# Antibody Recognition of a HigB Family Toxin

The target was a bacterial HigB family toxin, the toxin half of a type II toxin-antitoxin system.

Target sequence: MHIISWAKIRDFVDQHPTSLGSMRTWFDCLESRMYKDFNDLRTIFPSVDRVRLKSGQDRYVFNVAGNNYRIICGIHFNRGKVYIRFVLTHAEYDKGAWKHE

Starting binder, an antibody Fv: VH: DVQLQESGPSLVKPSQTLSLTCSVTGDSITNGYWSWIRKFPGNRLEYMGYVNFKGNINYNPSLKSRISITRDTSKNQYYLDLNSVTTEDTATYYCANLVEGYWGQGTLVTVSA VL: DIVLTQSPATLSVTPGNSVSLSCRASQSVYFFLHWYQQKSHESPRLLIKYADKLNSGIPSRFSGSGSGTDFTLSINSVETEDFGMYFCQQYGSSSWTFGGGTKLEIK

This is the structural model for those sequences.
Amino acid sequence: MHIISWAKIRDFVDQHPTSLGSMRTWFDCLESRMYKDFNDLRTIFPSVDRVRLKSGQDRYVFNVAGNNYRIICGIHFNRGKVYIRFVLTHAEYDKGAWKHE
Amino acid sequence: DVQLQESGPSLVKPSQTLSLTCSVTGDSITNGYWSWIRKFPGNRLEYMGYVNFKGNINYNPSLKSRISITRDTSKNQYYLDLNSVTTEDTATYYCANLVEGYWGQGTLVTVSA
Amino acid sequence: DIVLTQSPATLSVTPGNSVSLSCRASQSVYFFLHWYQQKSHESPRLLIKYADKLNSGIPSRFSGSGSGTDFTLSINSVETEDFGMYFCQQYGSSSWTFGGGTKLEIK
């Protein structure tokens, strides 16, 4: 899959330098192969969740470094493209502000 | 099957504005980062700027007083205007998606009286 | 701006030998570094993504390594089609830059 909005990873690592290693691991796993659908994605990312927004759009929520970080993506499986919407600490994720955007 | 194609004049007089068009097929310019790059005589590449998937603009600081990048999503095209050119702006100009590695063929623009 | 310093400026090699090209960043670009090849009269060709990922359709004799500030492009058993210019390019900051290039030429 191609991660289009990679700058969100860069900006998060700038704010959270200890996240670099785990963010690289997540990035590499996603970039290294094509995933056909959500079920295929779960074979590599067993903790990934799919959340349907009120708009009808799906969001995919990844756990990174256990529960330390969350990455929230839009994914176009047919085009092989990934759009990072948010990169959050656990605390930021629990506040739920990401659901409104 | 993503293709980028530059178009515009090959000769521009000093002090004029250099205007180029990039036509994109096989992908939408609302996906990713769409850049202008130039190659000077002597094989030096210079990043000029991009327009991204949200329409946000980034310019090379050395050019920011003279450069404008715009887009038309209905035509799937994006544009370069470089104001007040001199002979030092003579280069081959490329449109590119640097993150994906897609490049146009390039167009030589000569700035000469 | 992040300055990318490539060395050597010119590298002469006999086909069949292996070479390494250096790119050094003035500050960390993390892993957001690409390697491009440009042959005469052609557009640049993306070889290596994100410091060490081989781009689709690129021969496996090309490899990349490094992170942060020090990066290397390696070519195992150089072929005659490999001669040309090699550039590193970073987007680890808001201002993207290219290195000055290394010319790979026949010895």
């Amino acid at each position: 899959m191609h991660i289009i909005s990679w700058a969100k990873i860069r900006d998060f690592v700038d704010q959270h330098p200890t996240s670099l290693g785990s963010m690289r691991t997540w990035f590499d796993c996603l970039e290294s192969r094509m995933y056909k659908d959500f079920n295929d994605l779960r074979t590599i990312f067993p903790s990934v969740d799919r959340v349907r927004l009120k708009s009808g759009q799906d969001r995919y929520v990844f756990n990174v470094a256990g529960n330390n970080y969350r990455i929230i993506c839009g994914i176009h499986f047919n085009r092989g493209k990934v759009y990072i919407r948010f990169v959050l600490t656990h605390a930021e994720y629990d506040k739920g502000a990401w659901k409104h955007e | 099957d993503v293709q980028l194609q530059e178009s515009g004049p090959s000769l521009v007089k000093p002090s004029q504005t250099l205007s180029l068009t990039c036509s994109v097929t096989g992908d939408s310019i609302t996906n990713g980062y769409w850049s202008w790059i130039r190659k000077f005589p002597g094989n030096r590449l210079e990043y000029m700027g991009y327009v991204n998937f949200k329409g946000n603009i980034n310019y090379n600081p050395s050019l920011k007083s003279r450069i404008s990048i715009t887009r038309d999503t209905s035509k799937n095209q994006y544009y370069l205007d470089l104001n007040s050119v001199t002979t030092e702006d003579t280069a081959t100009y490329y449109c590119a998606n640097l993150v994906e590695g897609y490049w146009g063929q390039g167009t030589l623009v000569t700035v000469s009286a | 701006d992040i300055v990318l310093t490539q060395s050597p400026a010119t590298l002469s090699v006999t086909p069949g030998n292996s070479v390494s090209l250096s790119c050094r960043a003035s500050q960390s670009v993390y892993f957001f570094l690409h390697w491009y090849q440009q042959k005469s009269h052609e557009s640049p060709r993306l070889l290596i993504k994100y410091a060490d990922k081989l781009n689709s359709g690129i021969p496996s004799r090309f490899s990349g390594s490094g992170s942060g500030t020090d990066f290397t492009l390696s070519i195992n058993s150089v072929e005659t089609e490999d001669f040309g210019m090699y550039f590193c390019q970073q987007y680890g900051s808001s201002s993207w830059t290219f290195g000055g290039g290394t010319k790979l030429e026949i010895k």

The structures were computed, and so was every verdict on whether a replacement raised, lowered or preserved binding; nothing here was measured. Residues are numbered sequentially along each chain; H: and L: mark the binder's heavy and light chains, and names without a prefix belong to the target.

## 1. L:Y50D

This variant replaced a tyrosine in CDR-L2 with aspartate, and predicted binding was reduced. In the parent, the starting design, the L:Y50 ring packed against F27 while its backbone hydrogen-bonded to R24. The aspartate's own contacts could not be modelled with confidence. A likely reason for the loss is that a short, charged side chain cannot replace an aromatic ring against F27, even with the positive R24 nearby. The parent stayed as it was.

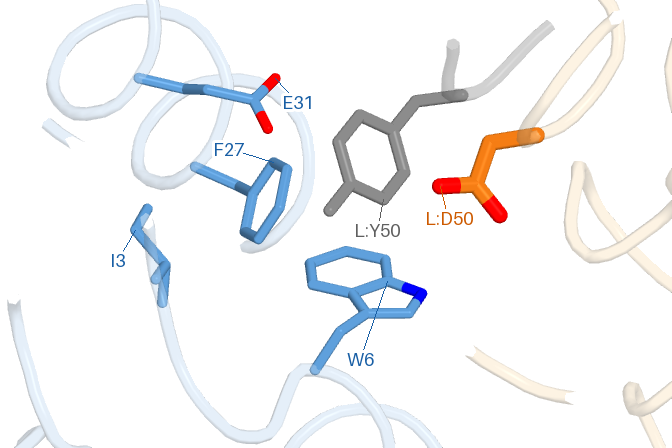
L:Y50D in close-up, with the old side chain in gray, the new one in orange and target residues I3, W6, F27 and E31 in blue. Each close-up shows one of several predicted models, with close polar atoms joined by dashes; only those that persist from model to model count as bonds in the text.

## 2. L:Y30E, L:D52S and L:Y91W

Three light-chain replacements were made together, one in each CDR, and the variant was predicted to be deleterious. In the parent, L:Y30 packed on V13 and L20 and hydrogen-bonded to D14, L:D52 formed a salt bridge with R24, and L:Y91 packed on W6 while its backbone hydrogen-bonded to R10. None of the new side chains had a reliably placed contact. Glutamate would bring negative charge towards D14, and serine cannot form the salt bridge with R24, so either could plausibly have contributed. The trial cannot divide the blame, and the parent was kept.

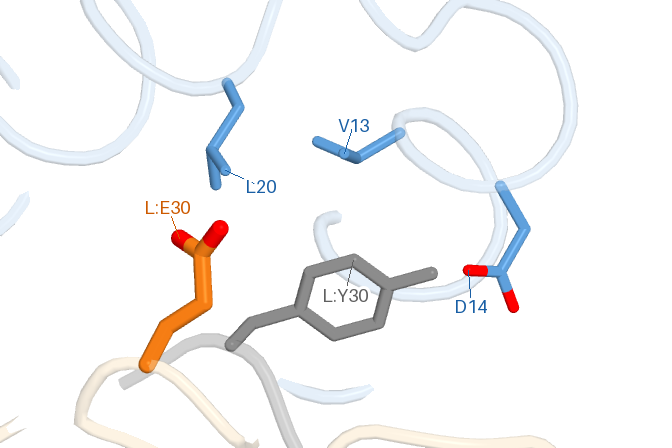
L:Y30E in close-up beside target residues V13, D14 and L20.

## 3. H:N31R

Arginine replaced asparagine in CDR-H1, and predicted affinity decreased. H:N31 had hydrogen-bonded to Y83, on a target strand that also carries K81. The modelled position of the arginine was too uncertain to assign it contacts. Charge offers a probable explanation: R79 and K81 make this patch positive, and another positive side chain should be repelled. The starting design therefore remained the parent.

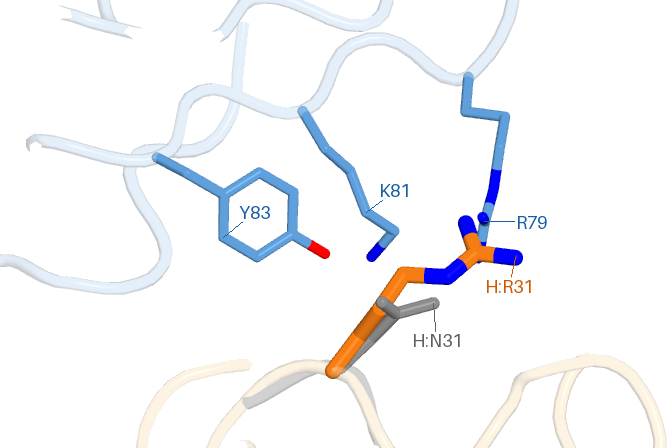
H:N31R, with the variant laid onto the parent's pose, near target residues R79, K81 and Y83.

## 4. H:Y33R and L:K49I

This pair changed a CDR-H1 tyrosine to arginine and a light-chain framework lysine to isoleucine. The variant was predicted to destabilize the complex. H:Y33 had only slight contact with I4, W6 and A7, and L:K49 only slight contact with E31. Neither new residue could be placed confidently. Arginine gives up an aromatic ring beside W6, while isoleucine removes a positive charge near E31; both are possible costs, but the pair does not separate them. Neither replacement was carried forward.

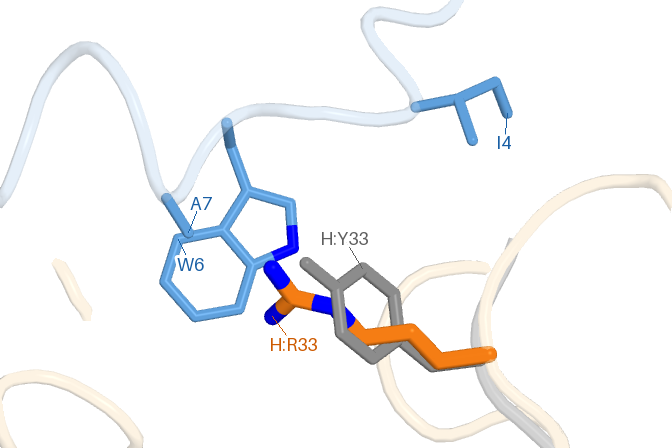
H:Y33R, with the variant laid onto the parent's pose, near target residues I4, W6 and A7.

## 5. L:S94L

Here a small polar serine in CDR-L3 became leucine, and predicted binding was reduced. L:S94 had sat at the margin of the interface, lightly touching R10. No dependable contact was modelled for the leucine. The greater bulk of this side chain, with nothing polar to offer R10, probably suited the spot poorly. The parent was again unchanged.

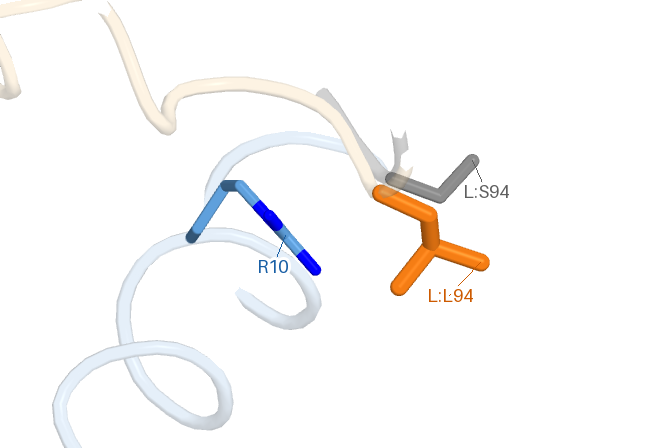
L:S94L, with the variant laid onto the parent's pose, near target residue R10.

## 6. L:Y91E

Glutamate replaced the CDR-L3 tyrosine that packed on W6, and the variant was predicted to be beneficial. The new residue still packed on W6, and its backbone still hydrogen-bonded to R10. Elsewhere, H:E100 gained a salt bridge with K81. The tyrosine ring thus appears to have been dispensable here, though the local contacts, being much the same, do not show why glutamate was better. L:Y91E was carried forward, making this variant the new parent.

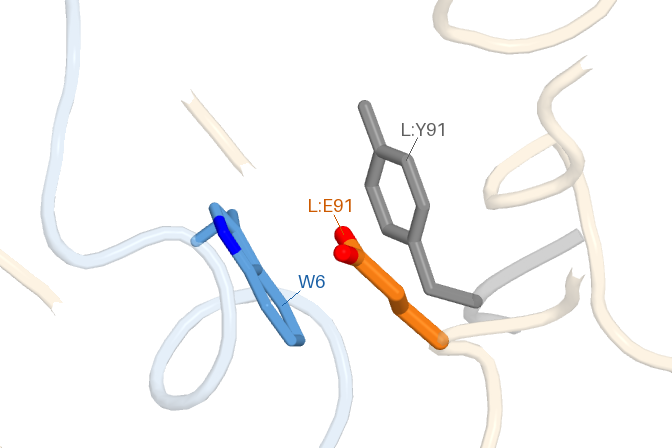
L:Y91E in close-up against target residue W6.

## 7. L:K53A and L:G92M

With L:E91 now in place, this variant shortened a CDR-L2 lysine to alanine and put methionine in place of a CDR-L3 glycine. Predicted affinity decreased by a large margin. L:K53 had formed a salt bridge with D28, although it also lay close to the like-charged R24; L:G92 had lightly touched R10. Neither replacement had a confidently modelled contact. Alanine cannot form the salt bridge with D28, which may account for part of the loss, but the methionine's share is unknown. The parent kept both original residues.

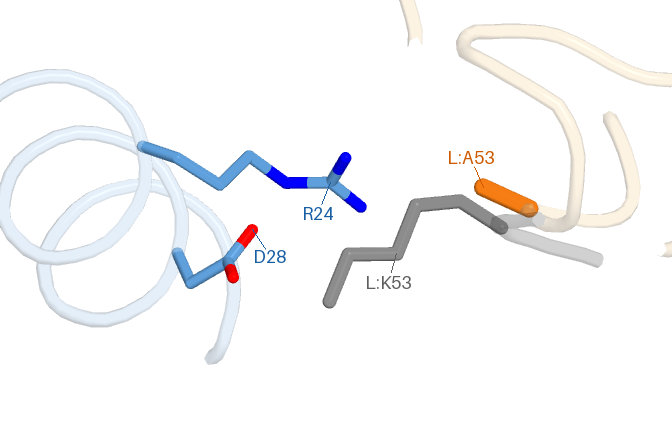
L:K53A in close-up beside target residues R24 and D28.

## 8. L:S93Y

Tyrosine took the place of a CDR-L3 serine, and the variant was predicted to be deleterious. In the parent, the backbone of L:S93 hydrogen-bonded to R10. In the variant that bond was gone, and the tyrosine packed on D11 instead. Probably the bulky ring could not be accommodated without disturbing the backbone contact, and packing against a charged aspartate was poor compensation. Serine was retained.

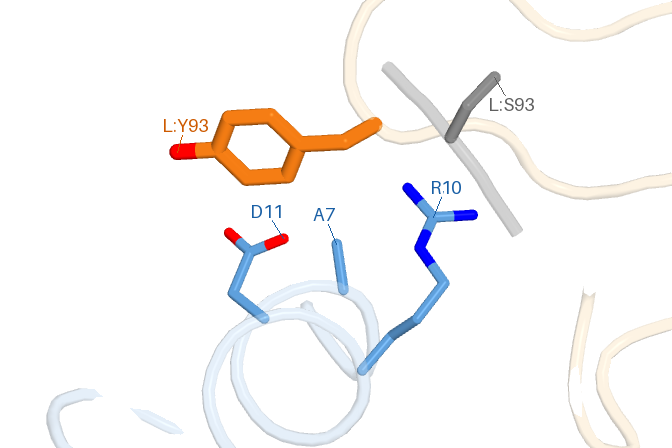
L:S93Y, with the parent laid onto the variant's pose, near target residues A7, R10 and D11.

## 9. L:F32L and L:D52M

This variant exchanged a CDR-L1 phenylalanine for leucine and a CDR-L2 aspartate for methionine. Predicted binding was reduced. L:F32 had packed on R10, and L:D52 had formed a salt bridge with R24. The contacts of both new side chains were left unresolved. Methionine is uncharged and cannot pair with R24, a plausible cost, while leucine gives up the flat aromatic surface next to R10. Because the two were tested together, neither can be held responsible alone, and neither entered the parent.

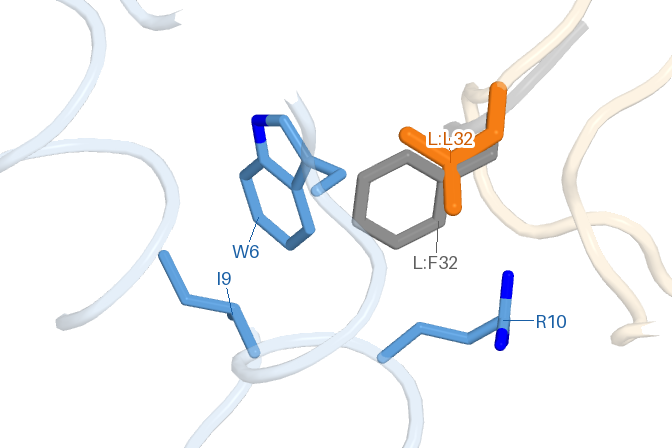
L:F32L in close-up beside target residues W6, I9 and R10.

## 10. H:G26L, H:G32H and L:Y30R

Two CDR-H1 glycines became leucine and histidine, while the CDR-L1 tyrosine became arginine. The variant was predicted to destabilize the complex strongly. H:G26 had no steady target contact, H:G32 only brushed I4 and Y83, and L:Y30 packed on V13 and L20 and hydrogen-bonded to D14. No new contact was modelled reliably. Arginine might have been expected to attract D14, but it would lack the tyrosine's aromatic ring over V13 and L20. Side chains added at two glycines could also have disturbed the loop. The causes remain entangled, and the parent stood.

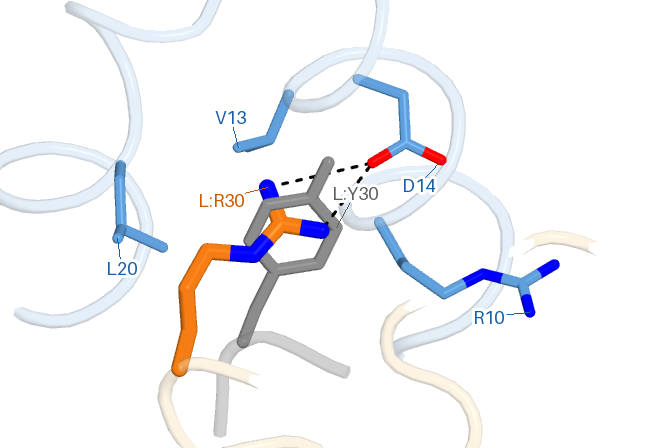
L:Y30R in close-up beside target residues R10, V13, D14 and L20.

## 11. H:N31E, H:F53Y and L:A51E

This variant placed glutamate in CDR-H1, tyrosine in CDR-H2 and a second glutamate in CDR-L2. It was predicted to be beneficial. H:N31 had hydrogen-bonded to Y83; H:E31 formed salt bridges with R79 and K81. H:Y53 kept the packing of H:F53 on S5 and Y83 and added I4. L:A51 had made no steady contact, whereas L:E51 formed a salt bridge with R24. The salt bridge between H:E100 and K81 was lost, while H:Y33 now packed on W6 and the backbone of L:E91 hydrogen-bonded to it. Opposite charges meeting at both glutamates probably helped, but the three contributions were not separated. All three replacements were carried into the new parent.

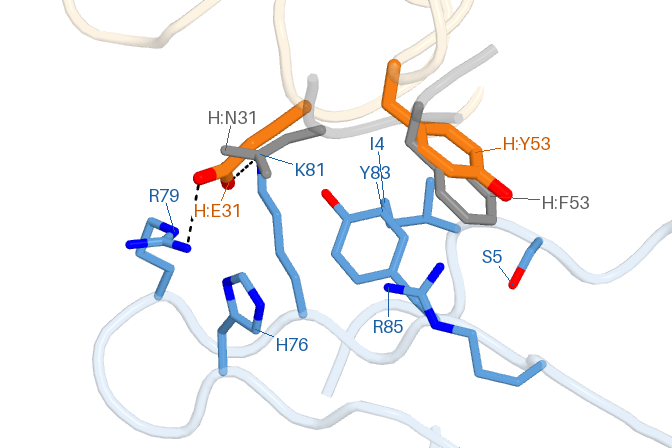
H:N31E and H:F53Y in close-up, with target residues I4, S5, H76, R79, K81, Y83 and R85.

## 12. L:Y30F, L:G92R and L:S94R

Starting from that parent, phenylalanine replaced the CDR-L1 tyrosine and two arginines entered CDR-L3. Predicted affinity fell by a large margin. L:F30 still packed on V13 and L20 but lost the hydrogen bond to D14 and the packing on R10 and D14. L:R92 and L:R94 gained salt bridges with D14 and D11, yet H:E31 lost its contacts with R79, including the salt bridge. Two added positive charges near R10 may have offset the new pairings. The share of each replacement is unknown; none was kept.

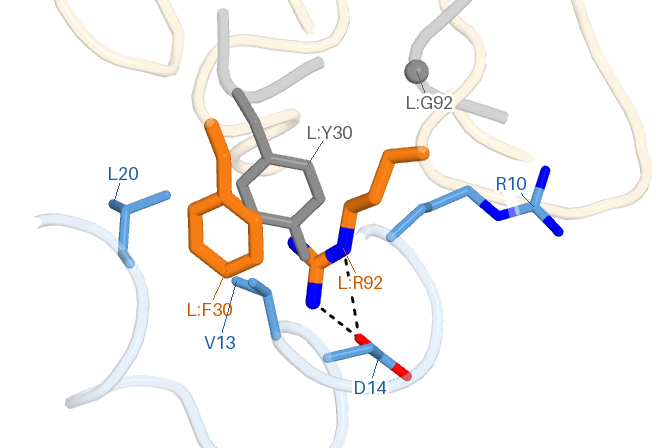
L:Y30F and L:G92R in close-up beside target residues R10, V13, D14 and L20.

## 13. H:Y53S, L:Y30I and L:K49E

Serine replaced the CDR-H2 tyrosine, isoleucine the CDR-L1 tyrosine, and glutamate the framework lysine. The variant was predicted to be highly deleterious. H:Y53 had packed on I4, S5 and Y83; L:Y30 had packed on R10, V13, D14 and L20 and hydrogen-bonded to D14; L:K49 had lightly touched H2 and E31. The new contacts could not be assigned. Two aromatic rings were lost, and glutamate would face the like-charged E31, so several costs are plausible at once. The parent was unchanged.

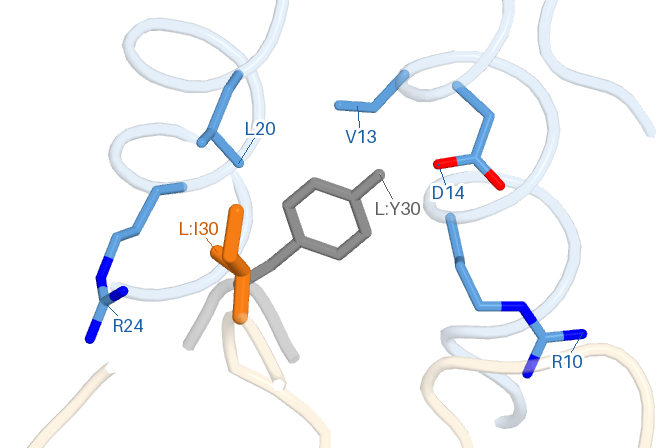
L:Y30I in close-up beside target residues R10, V13, D14, L20 and R24.

## 14. L:E91S and L:S94A

Both replacements lay in CDR-L3, trading glutamate for serine and serine for alanine. Predicted binding was improved. L:S91 still packed on W6, but its backbone hydrogen bond moved from W6 to R10. L:A94 lightly touched R10, as L:S94 had. Elsewhere L:K53 gained packing on E31, while H:Y33 lost its packing on I4. Small side chains seem to fit this loop, although the pair does not show which replacement mattered more. Both joined the parent.

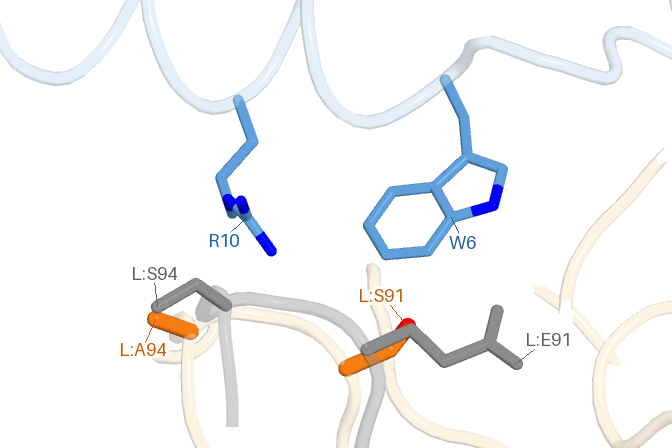
L:E91S and L:S94A in close-up beside target residues W6 and R10.

## 15. H:Y33F

This single replacement removed only the hydroxyl group of the CDR-H1 tyrosine, and the variant was predicted to be deleterious. H:Y33 had packed on W6; H:F33 packed on I4 instead. The hydroxyl's polarity may help hold the ring in its favored place, though no hydrogen bond to the target was modelled for it. Tyrosine remained in the parent.

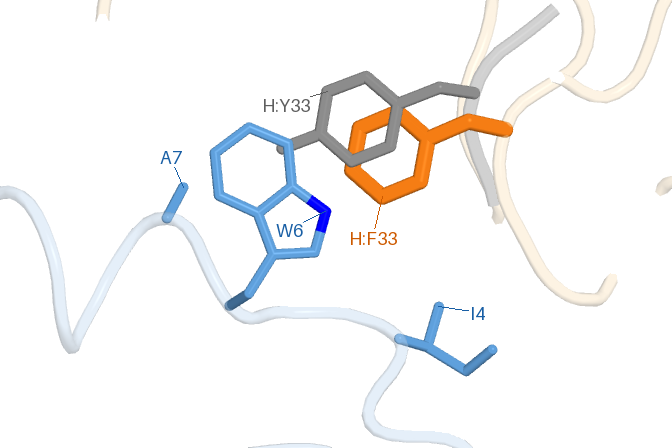
H:Y33F in close-up beside target residues I4, W6 and A7.

## 16. H:Y33F and H:N56D

The same phenylalanine was combined with aspartate in CDR-H2, and predicted affinity decreased greatly. H:F33 again packed on I4 rather than W6. Position H:56 had no steady target contact before or after, and L:K53 lost its packing on E31. The drop was larger than for H:Y33F alone, suggesting that H:N56D added a cost, but the contacts do not explain it. The parent was retained.

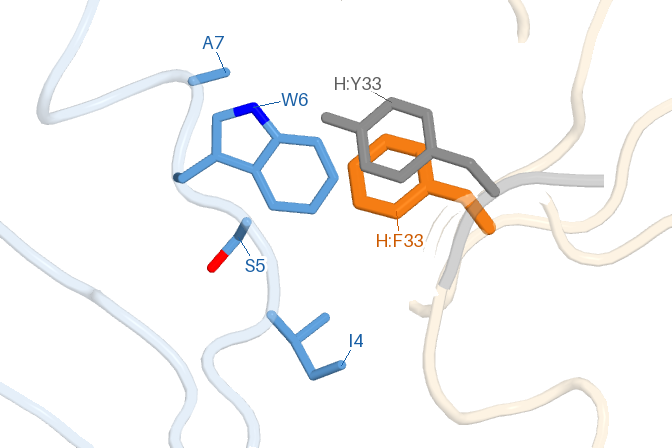
H:Y33F, from the variant also carrying H:N56D, beside target residues I4, S5, W6 and A7.

## 17. H:Y33F and H:E100P

Phenylalanine at H:33 was now paired with proline in CDR-H3. The variant was predicted to destabilize the complex strongly. This time H:F33 did pack on W6, but H:E100 gave up its hydrogen bond to H2, with H:P100 packing on H2 instead. L:K53 again lost E31. Replacing a charged, polar side chain with a nonpolar one probably added to the cost of H:Y33F. Neither replacement was adopted.

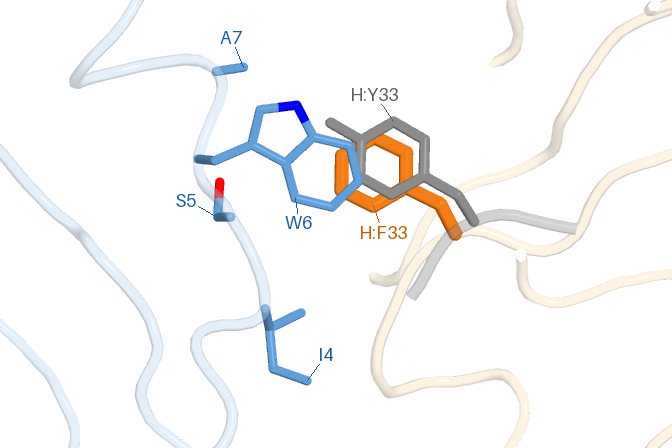
H:Y33F, from the variant also carrying H:E100P, beside target residues I4, S5, W6 and A7.

## 18. H:I57T

Threonine replaced an isoleucine in CDR-H2, and predicted binding was reduced. Neither residue had a steady target contact. Nevertheless, H:Y53 lost its packing on S5 and L:K53 its packing on E31. The effect was presumably indirect, perhaps because a more polar side chain supports the loop less well, but the contacts do not settle the matter. Isoleucine stayed.

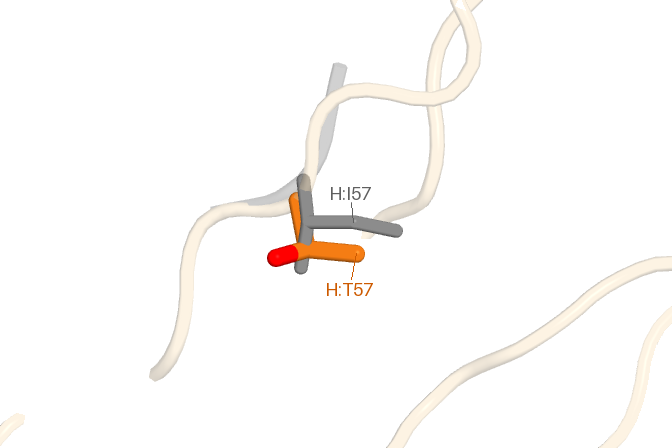
H:I57T, with the parent laid onto the variant's pose and no target residue close enough to be drawn.

## The final design

The best design overall was the parent established by L:E91S and L:S94A. Relative to the start it carried H:N31E, H:F53Y, L:A51E, L:Y91S and L:S94A, and its predicted improvement was large. Confidence in its modelled interface was moderate.

Final sequence: VH: DVQLQESGPSLVKPSQTLSLTCSVTGDSITEGYWSWIRKFPGNRLEYMGYVNYKGNINYNPSLKSRISITRDTSKNQYYLDLNSVTTEDTATYYCANLVEGYWGQGTLVTVSA VL: DIVLTQSPATLSVTPGNSVSLSCRASQSVYFFLHWYQQKSHESPRLLIKYEDKLNSGIPSRFSGSGSGTDFTLSINSVETEDFGMYFCQQSGSASWTFGGGTKLEIK

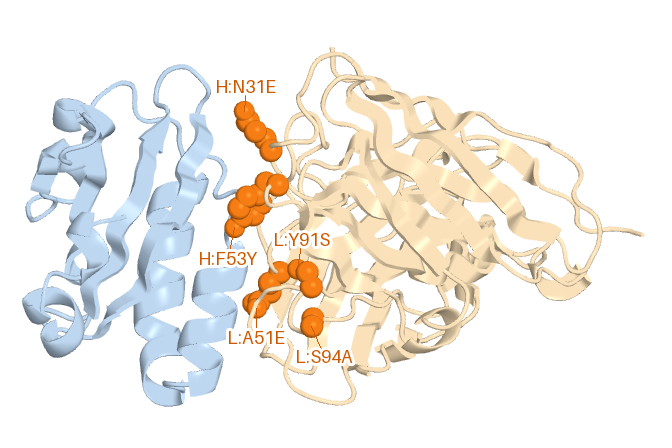
The whole final complex, with the target in pale blue, the binder in pale orange and the side chains that differ from the start as orange spheres.

## What this target wants from a binder

The predictions favor negative charge opposite the target's basic patches. At H:31, glutamate facing R79 and K81 was part of an improved variant, whereas arginine alone was harmful. Near R24, L:D52 and L:E51 both formed salt bridges, and variants without L:D52 fared worse, though always alongside other replacements. L:K53 is best kept as the positive partner of D28, with the same caution.

Aromatic side chains suit the surface around W6 and the helical residues. The predictions support tyrosine at H:33, where even phenylalanine was worse, and at L:50, where aspartate failed. They also favor keeping L:Y30, which combines packing on V13 and L20 with a hydrogen bond to D14; all four substitutes lost, but each in company. Tyrosine at H:53 is a reasonable choice on similarly shared evidence.

CDR-L3 asks for restraint near R10. Serine at L:93 outperformed tyrosine, leucine was harmful at L:94, and small residues at L:91 and L:94 improved the prediction together. Bulky or positively charged additions there are best avoided. Finally, residues without target contact still deserve care: H:I57 mattered in the predictions, and H:N56 probably did too.